# A minibinder for a Sphingomonas S4 domain protein

The surface this binder covers is a patch of largely nonpolar strands, bordered on one side by arginine-rich loop residues and on the other by a proline-containing loop. It belongs to an RNA-binding S4 domain-containing protein from an unclassified Sphingomonas.

Target sequence: MRLDRYLHCIRLVKSRTLAQALIEGGHVRVDRKRVAKTSEDVRVGSIIALPLHGQVRVIEVLVLPLRRGPPAEARTCYAERIEPPQNANVSQQRLAD

Starting minibinder, 63 residues: MHMFKGMPESMKKEAAALADSMSEEEMVEYMRKIGKAARKSPEAMMYFNYVVARFYFGNDLPQ

This is the structural model for those sequences.
Amino acid sequence: MRLDRYLHCIRLVKSRTLAQALIEGGHVRVDRKRVAKTSEDVRVGSIIALPLHGQVRVIEVLVLPLRRGPPAEARTCYAERIEPPQNANVSQQRLAD
Amino acid sequence: MHMFKGMPESMKKEAAALADSMSEEEMVEYMRKIGKAARKSPEAMMYFNYVVARFYFGNDLPQ
């Protein structure tokens, strides 16, 4: 499945144009390799690393979707491989305060 | 990249050395076996996240 379509279908990016810009800008790695081709093939088990919204994302491909479905469906398509720092609730200082 | 704010440089150096020592198979196992245990503390989570990010981004890791 094309990398640009995959990133859009799983709702990691809002548009296919943004996915293409990230890939062409050299910001995306697939299995540690920097990719520039927006049509780069991804498969189940591929590890995708990219920066989004000031954070590093590392995801594993679980499912290749046939469409850009609703958010709940999209979340089943990949596994987050690093924990997002804004979800830390140890002290709840950042969330409650 | 703000997600690693406050991480000591000595900790980054150790985490980078660990990431650099792994094969891809070892990293996949590390993510699957250690990821849940790392959620037990913010420090363990930050270390784990840095190891994984360093492995997949190498020198491109934004900071």
């Amino acid at each position: 499945m094309r990398l640009d379509r995959y990133l859009h279908c799983i709702r990691l990016v809002k548009s296919r144009t943004l996915a293409q810009a990230l890939i062409e800008g050299g910001h995306v790695r697939v299995d540690r390799k920097r990719v520039a081709k927006t049509s780069e093939d991804v498969r189940v088990g591929s590890i995708i690393a990219l920066p989004l919204h000031g954070q590093v994302r590392v995801i594993e491909v679980l499912v290749l979707p046939l469409r850009r479905g609703p958010p709940a469906e999209a979340r089943t398509c990949y596994a987050e491989r690093i924990e997002p720092p804004q979800n830390a609730n140890v002290s709840q200082q950042r969330l409650a305060d | 990249m703000h997600m690693f704010k406050g991480m000591p440089e000595s900790m980054k150096k150790e985490a980078a050395a660990l990431a650099d020592s792994m094969s891809e198979e070892e990293m996949v196992e590390y993510m699957r076996k250690i990821g849940k245990a790392a959620r037990k503390s913010p420090e363990a989570m930050m270390y784990f996240n840095y190891v994984v990010a360093r492995f997949y981004f190498g020198n491109d890791l934004p900071q």

The binder's third helix lies across target strand residues I47, A49, V56 and V58. Its second helix meets target R81 and E83, and binder D60 forms salt bridges with target R29 and R34. Every structure described here, like every gain, loss or tie, is a computational estimate rather than a measurement.

## Trial 1: M to I at position 1, V to S at 52, D to W at 60

Binder M1 touches target G54, Q55 and V56, binder V52 touches target V58 and I82, and D60 supplies its salt bridges. With these replacements, the binder is expected to bind less tightly than the starting design, which remains the working design. No reliable binding arrangement emerges. Lost charge pairing and nonpolar contact are both plausible causes.

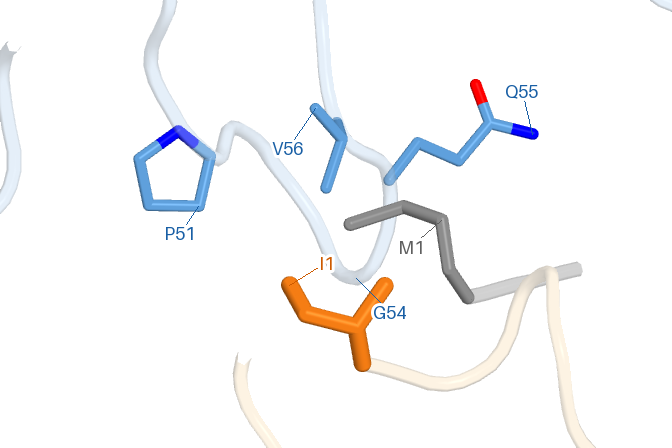
M to I at position 1 near target P51, G54, Q55 and V56, with the old side chain gray, the new one orange and target residues blue. Here and below, any dashes link polar atoms that lie close in one sampled model; only those that persist from model to model count as bonds in the text.

## Trial 2: Y to L at position 56

In the third helix, Y56 rests against target R32, I47 and V58. Should leucine be adopted, the target is predicted to be held more weakly. The variant cannot be placed with confidence. Leucine may be too short to span the surface the ring covers.

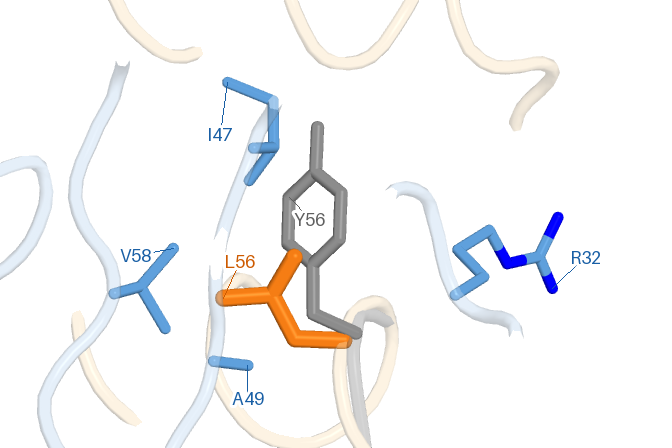
Y to L at position 56, laid onto the earlier pose, with target R32, I47, A49 and V58.

## Trial 3: V to F at position 28

V28, in the second helix, makes no lasting contact with the target. The phenylalanine variant is predicted to bind more strongly and becomes the working design. Its ring reaches target I47, the binder shifts, and binder M31 gains target V58 and I82, while some N-terminal contacts lapse. The larger side chain probably closes a nonpolar gap.

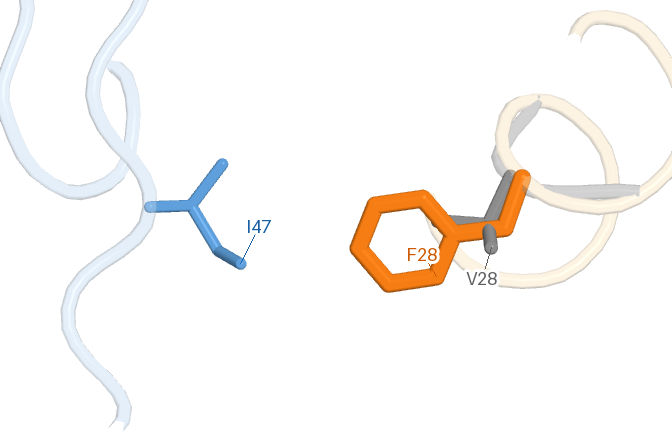
V to F at position 28 beside target I47, with the old binder laid onto the new pose.

## Trial 4: R to L at position 39

R39, also in the second helix, now hydrogen bonds to the backbone of target E83 and leans on P85. Once leucine is introduced, the design becomes a weaker binder in the model, so arginine stays. Leucine still meets target P85, but its side chain cannot donate a hydrogen bond, which may explain the loss.

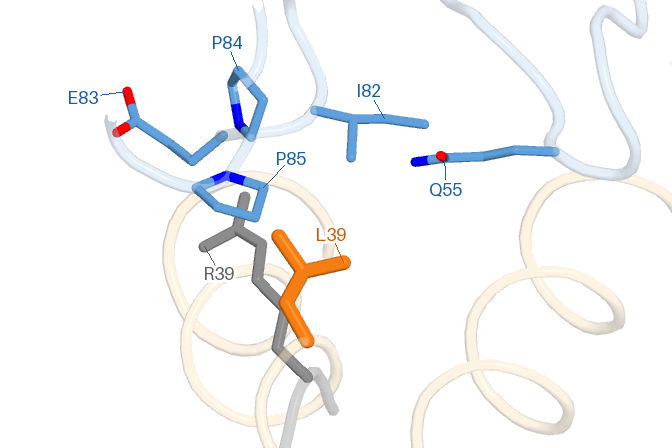
R to L at position 39, with target Q55 and I82 through P85.

## Trial 5: S to T at position 23, K to R at 36, P to N at 62

Binder S23 has no regular target partner, K36 touches target E83, and P62 touches target P51. The prediction places this combination below the working design. T23 and N62 make no lasting contact, and R36 only grazes target E83 and Q86. Looser peripheral packing may outweigh gains elsewhere, but no single replacement can be blamed.

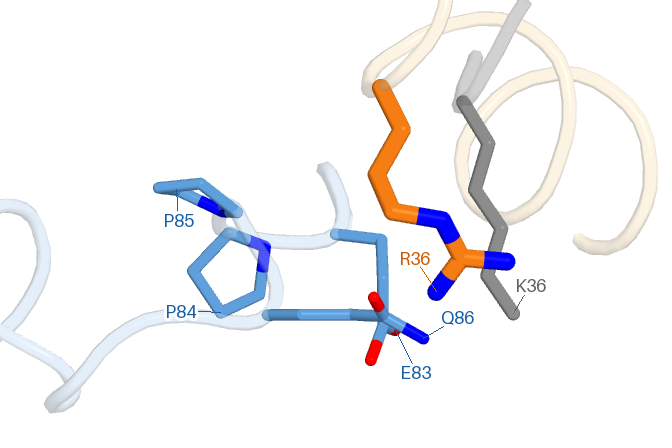
K to R at position 36, with target E83 through Q86.

## Trial 6: K to R at position 36, M to F at 45, F to Y at 55

Binder K36 touches target E83, and M45 has no stable contact. F55 lies against target R32 and shares a backbone hydrogen bond with it. Predicted binding improves greatly, and all three replacements enter the working design.

F45, in the third helix, settles among target Q55, I82 and P85. Y55 adds a hydrogen bond to target R32, while R36 has no lasting partner. Binder N49 gains a hydrogen bond to the backbone of target V56. The ring at 45 plausibly helps by bridging strand and loop, though its effect is not isolated.

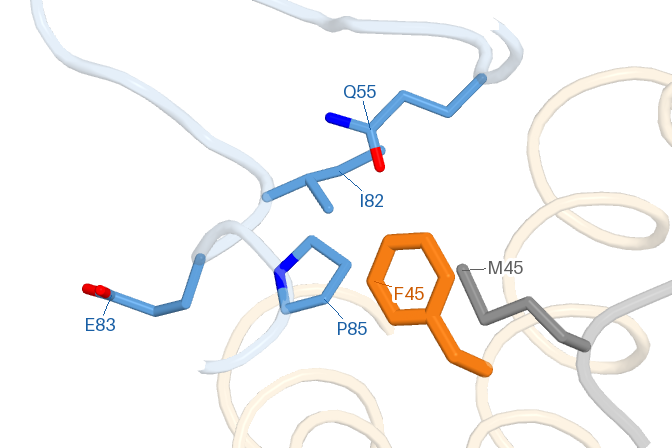
M to F at position 45, with target Q55, I82, E83 and P85.

## Trial 7: Y to F at position 55

This reversal removes the hydroxyl from Y55, which packs against and hydrogen bonds to target R32. With phenylalanine, the binder is expected to bind about as tightly, and the working design keeps tyrosine. The packing and backbone bond survive. The extra bond thus seems dispensable, which points to position 45, position 36 or both for the preceding gain.

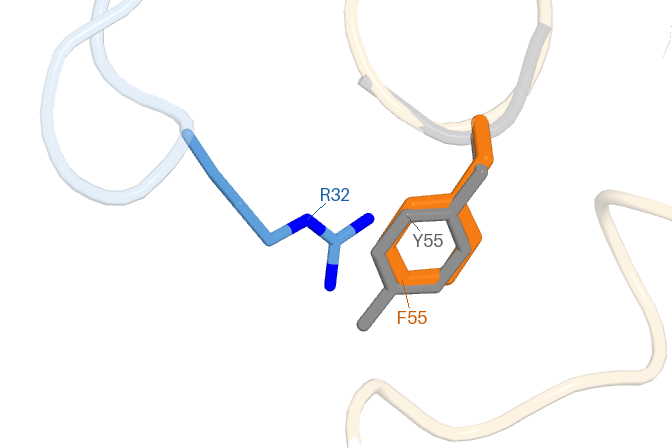
Y to F at position 55, with target R32.

## Trial 8: M to F at position 3

M3, in the binder's N-terminal loop, lies against target G54 and Q55. Should phenylalanine be adopted, the modelled hold on the target is far weaker. The ring keeps only G54, and binder R39 loses contacts along the target's proline-containing loop, although others form. Flexible methionine may follow this edge better than a rigid ring.

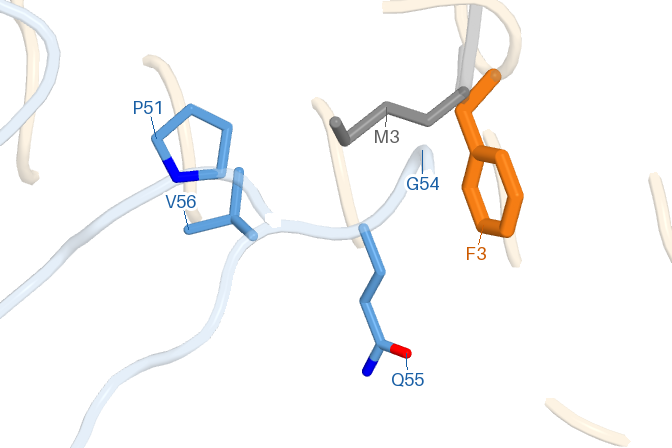
M to F at position 3, with target P51, G54, Q55 and V56.

## Trial 9: F to Y at position 28, M to S at 31, F to W at 45

Binder F28 covers target I47; M31 covers target V58, R81 and I82; and F45 covers target Q55, I82 and P85. The variant is predicted to bind far less strongly. Y28 moves to target R81, S31 retains only I82, and W45 trades I82 for P84. Binder N49 also loses its bond to target V56. Together, the replacements appear to uncover the nonpolar patch.

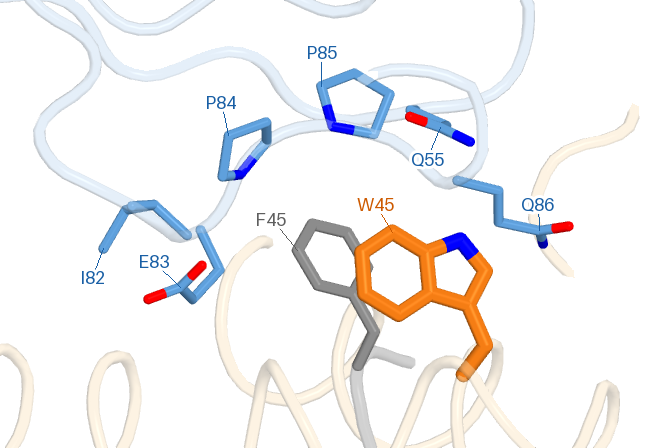
F to W at position 45, with target Q55 and I82 through Q86.

## Trial 10: F to L at position 57

Near the end of the third helix, F57 contacts target H27, R29, A49 and V56. Once leucine is introduced, the design becomes a far weaker binder by computation. L57 loses target H27 and gains a backbone hydrogen bond to R29. The binder shifts, drawing its M31 off target V58 and I82, so the ring probably helps seat the whole interface.

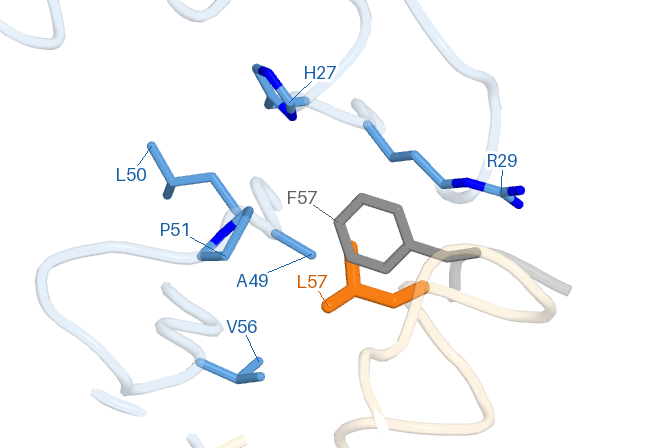
F to L at position 57, with target residues including H27, R29, A49 and V56.

## Trial 11: M to K at position 31, R to L at 39, F to Y at 48

Binder M31 and F48 both touch target I82, while R39 lies along target E83, P84 and Q86. The calculation puts the combination below the working design. K31 forms a salt bridge with target E83, Y48 hydrogen bonds to the backbone of target R81, and L39 scarcely reaches E83. The binder moves and its F28 leaves target I47. The new polar bonds apparently do not repay the lost packing.

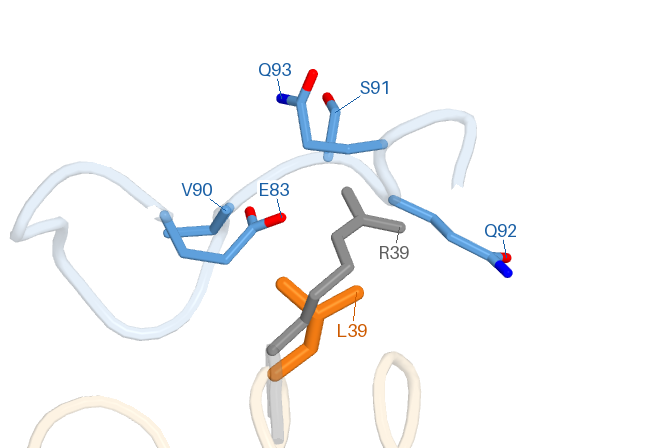
R to L at position 39, with target E83 and V90 through Q93 and the old binder laid onto the new pose.

## Trial 12: Y to V at position 56

Y56 now spans target R32, I47, A49 and V58. With valine there, predicted binding suffers greatly, and no dependable pose is found. As with leucine, a smaller aliphatic side chain seems unable to stand in for tyrosine.

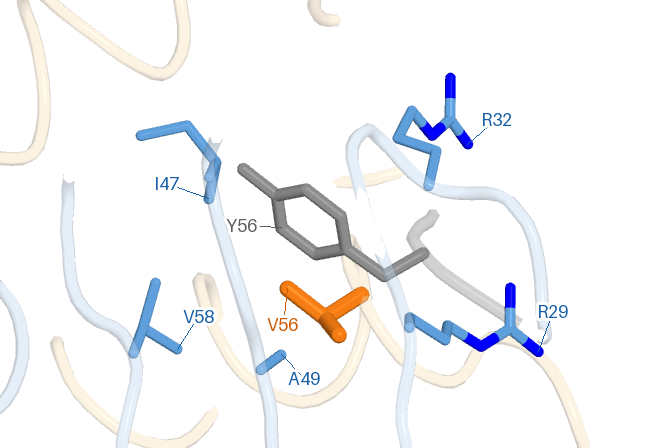
Y to V at position 56, with target R29, R32, I47, A49 and V58.

## Trial 13: Y to F at position 47

Binder Y47, in the third helix, has no persistent contact with the target. With phenylalanine, the binder is expected to bind less tightly. F47 has none either, though binder R36 gains contacts with the target loop as R39 loses them. The contacts do not explain why this hydroxyl matters.

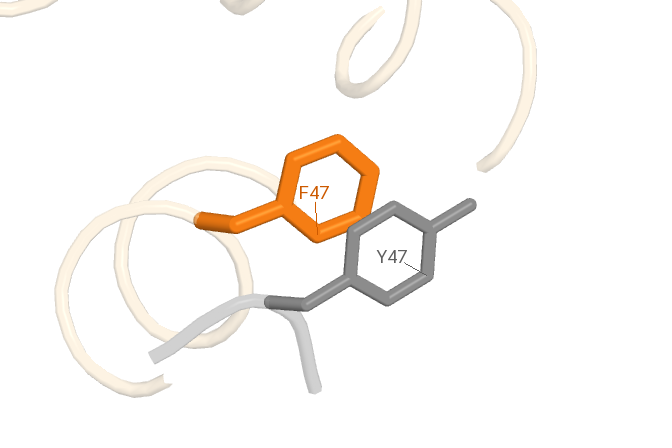
Y to F at position 47, with no target residue close enough to draw.

## Trial 14: V to Y at position 52

V52, in the third helix, sits against target I82. Should tyrosine be adopted, the target is expected to be held far more weakly. The binder's placement becomes uncertain, perhaps because the ring is too bulky for this space.

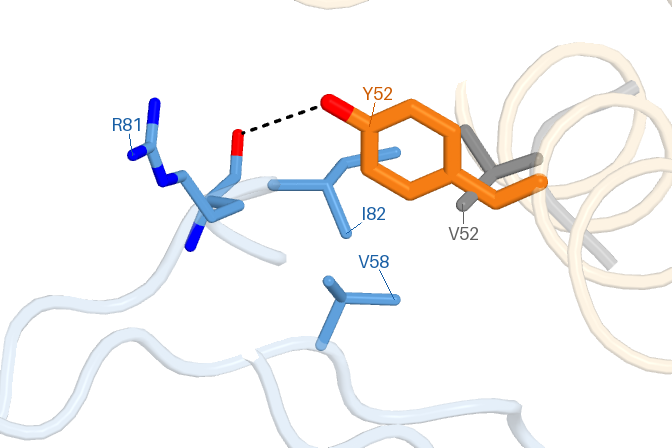
V to Y at position 52, with target V58, R81 and I82.

## Trial 15: F to D at position 28, R to K at 39, P to L at 62

Binder F28 covers target I47, R39 hydrogen bonds to the backbone of target P84, and P62 touches target P51. This variant is predicted to bind far less strongly. D28 pairs with target R81, K39 merely rests on target P85, and L62 makes no lasting contact. Again, a salt bridge seems poor compensation for what is lost.

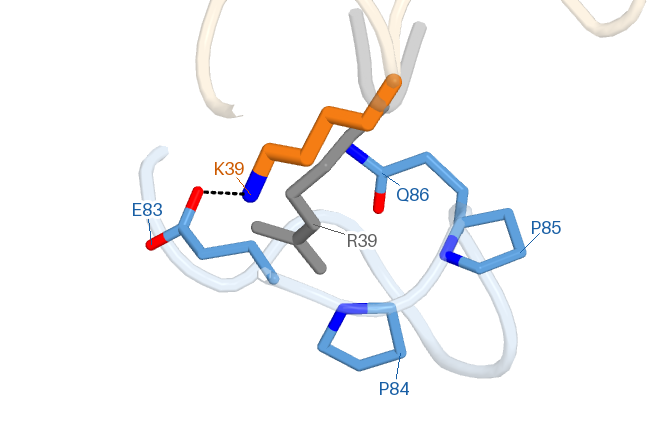
R to K at position 39, with target E83 through Q86.

## Trial 16: P to N at position 62

P62, in the binder's tail, touches target P51. Once asparagine is introduced, predicted binding is neither clearly tighter nor weaker, and proline stays. N62 leaves P51 while binder M1 takes it up. The proline's contact appears expendable, suggesting that the loss in trial 5, on an earlier design, involves the other replacements.

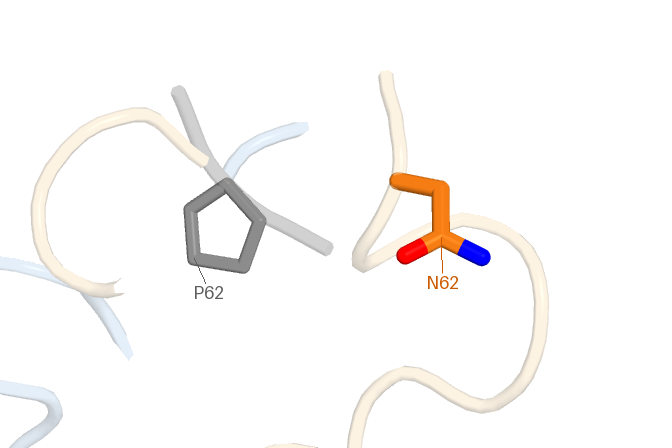
P to N at position 62, with the old binder laid onto the new pose and no target residue close enough to draw.

## The resulting design

The best design is that of trial 6, predicted to bind far better than the start and with a confidently modelled interface. It carries V to F at position 28, K to R at 36, M to F at 45 and F to Y at 55.

Final sequence: MHMFKGMPESMKKEAAALADSMSEEEMFEYMRKIGRAARKSPEAFMYFNYVVARYYFGNDLPQ

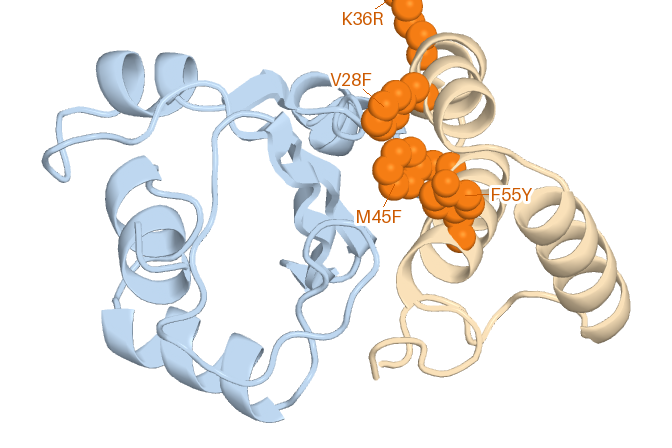
The whole final complex, with the target pale blue, the binder pale orange and side chains that differ from the start as orange spheres.

## What this target wants

The predictions favor aromatic cover of the target's nonpolar patch: binder Y56 and F57 over the strands, F28 against target I47, and probably F45 between target Q55, I82 and P85. Around these rings they favor compact valine at 52, flexible methionine at 3 and probably 31, and arginine at 39 to bond to the target's loop backbone. Binder Y47 is also preferred, for unclear reasons. Binder N49 and D60 supply polar contacts, though neither is tested alone. Position 55 accepts phenylalanine or tyrosine, and 62 accepts proline or asparagine.

The predictions disfavor smaller aliphatic residues at 56 or 57, bulky rings at 3 or 52, and combinations that trade nonpolar packing for salt bridges to target R81 or E83.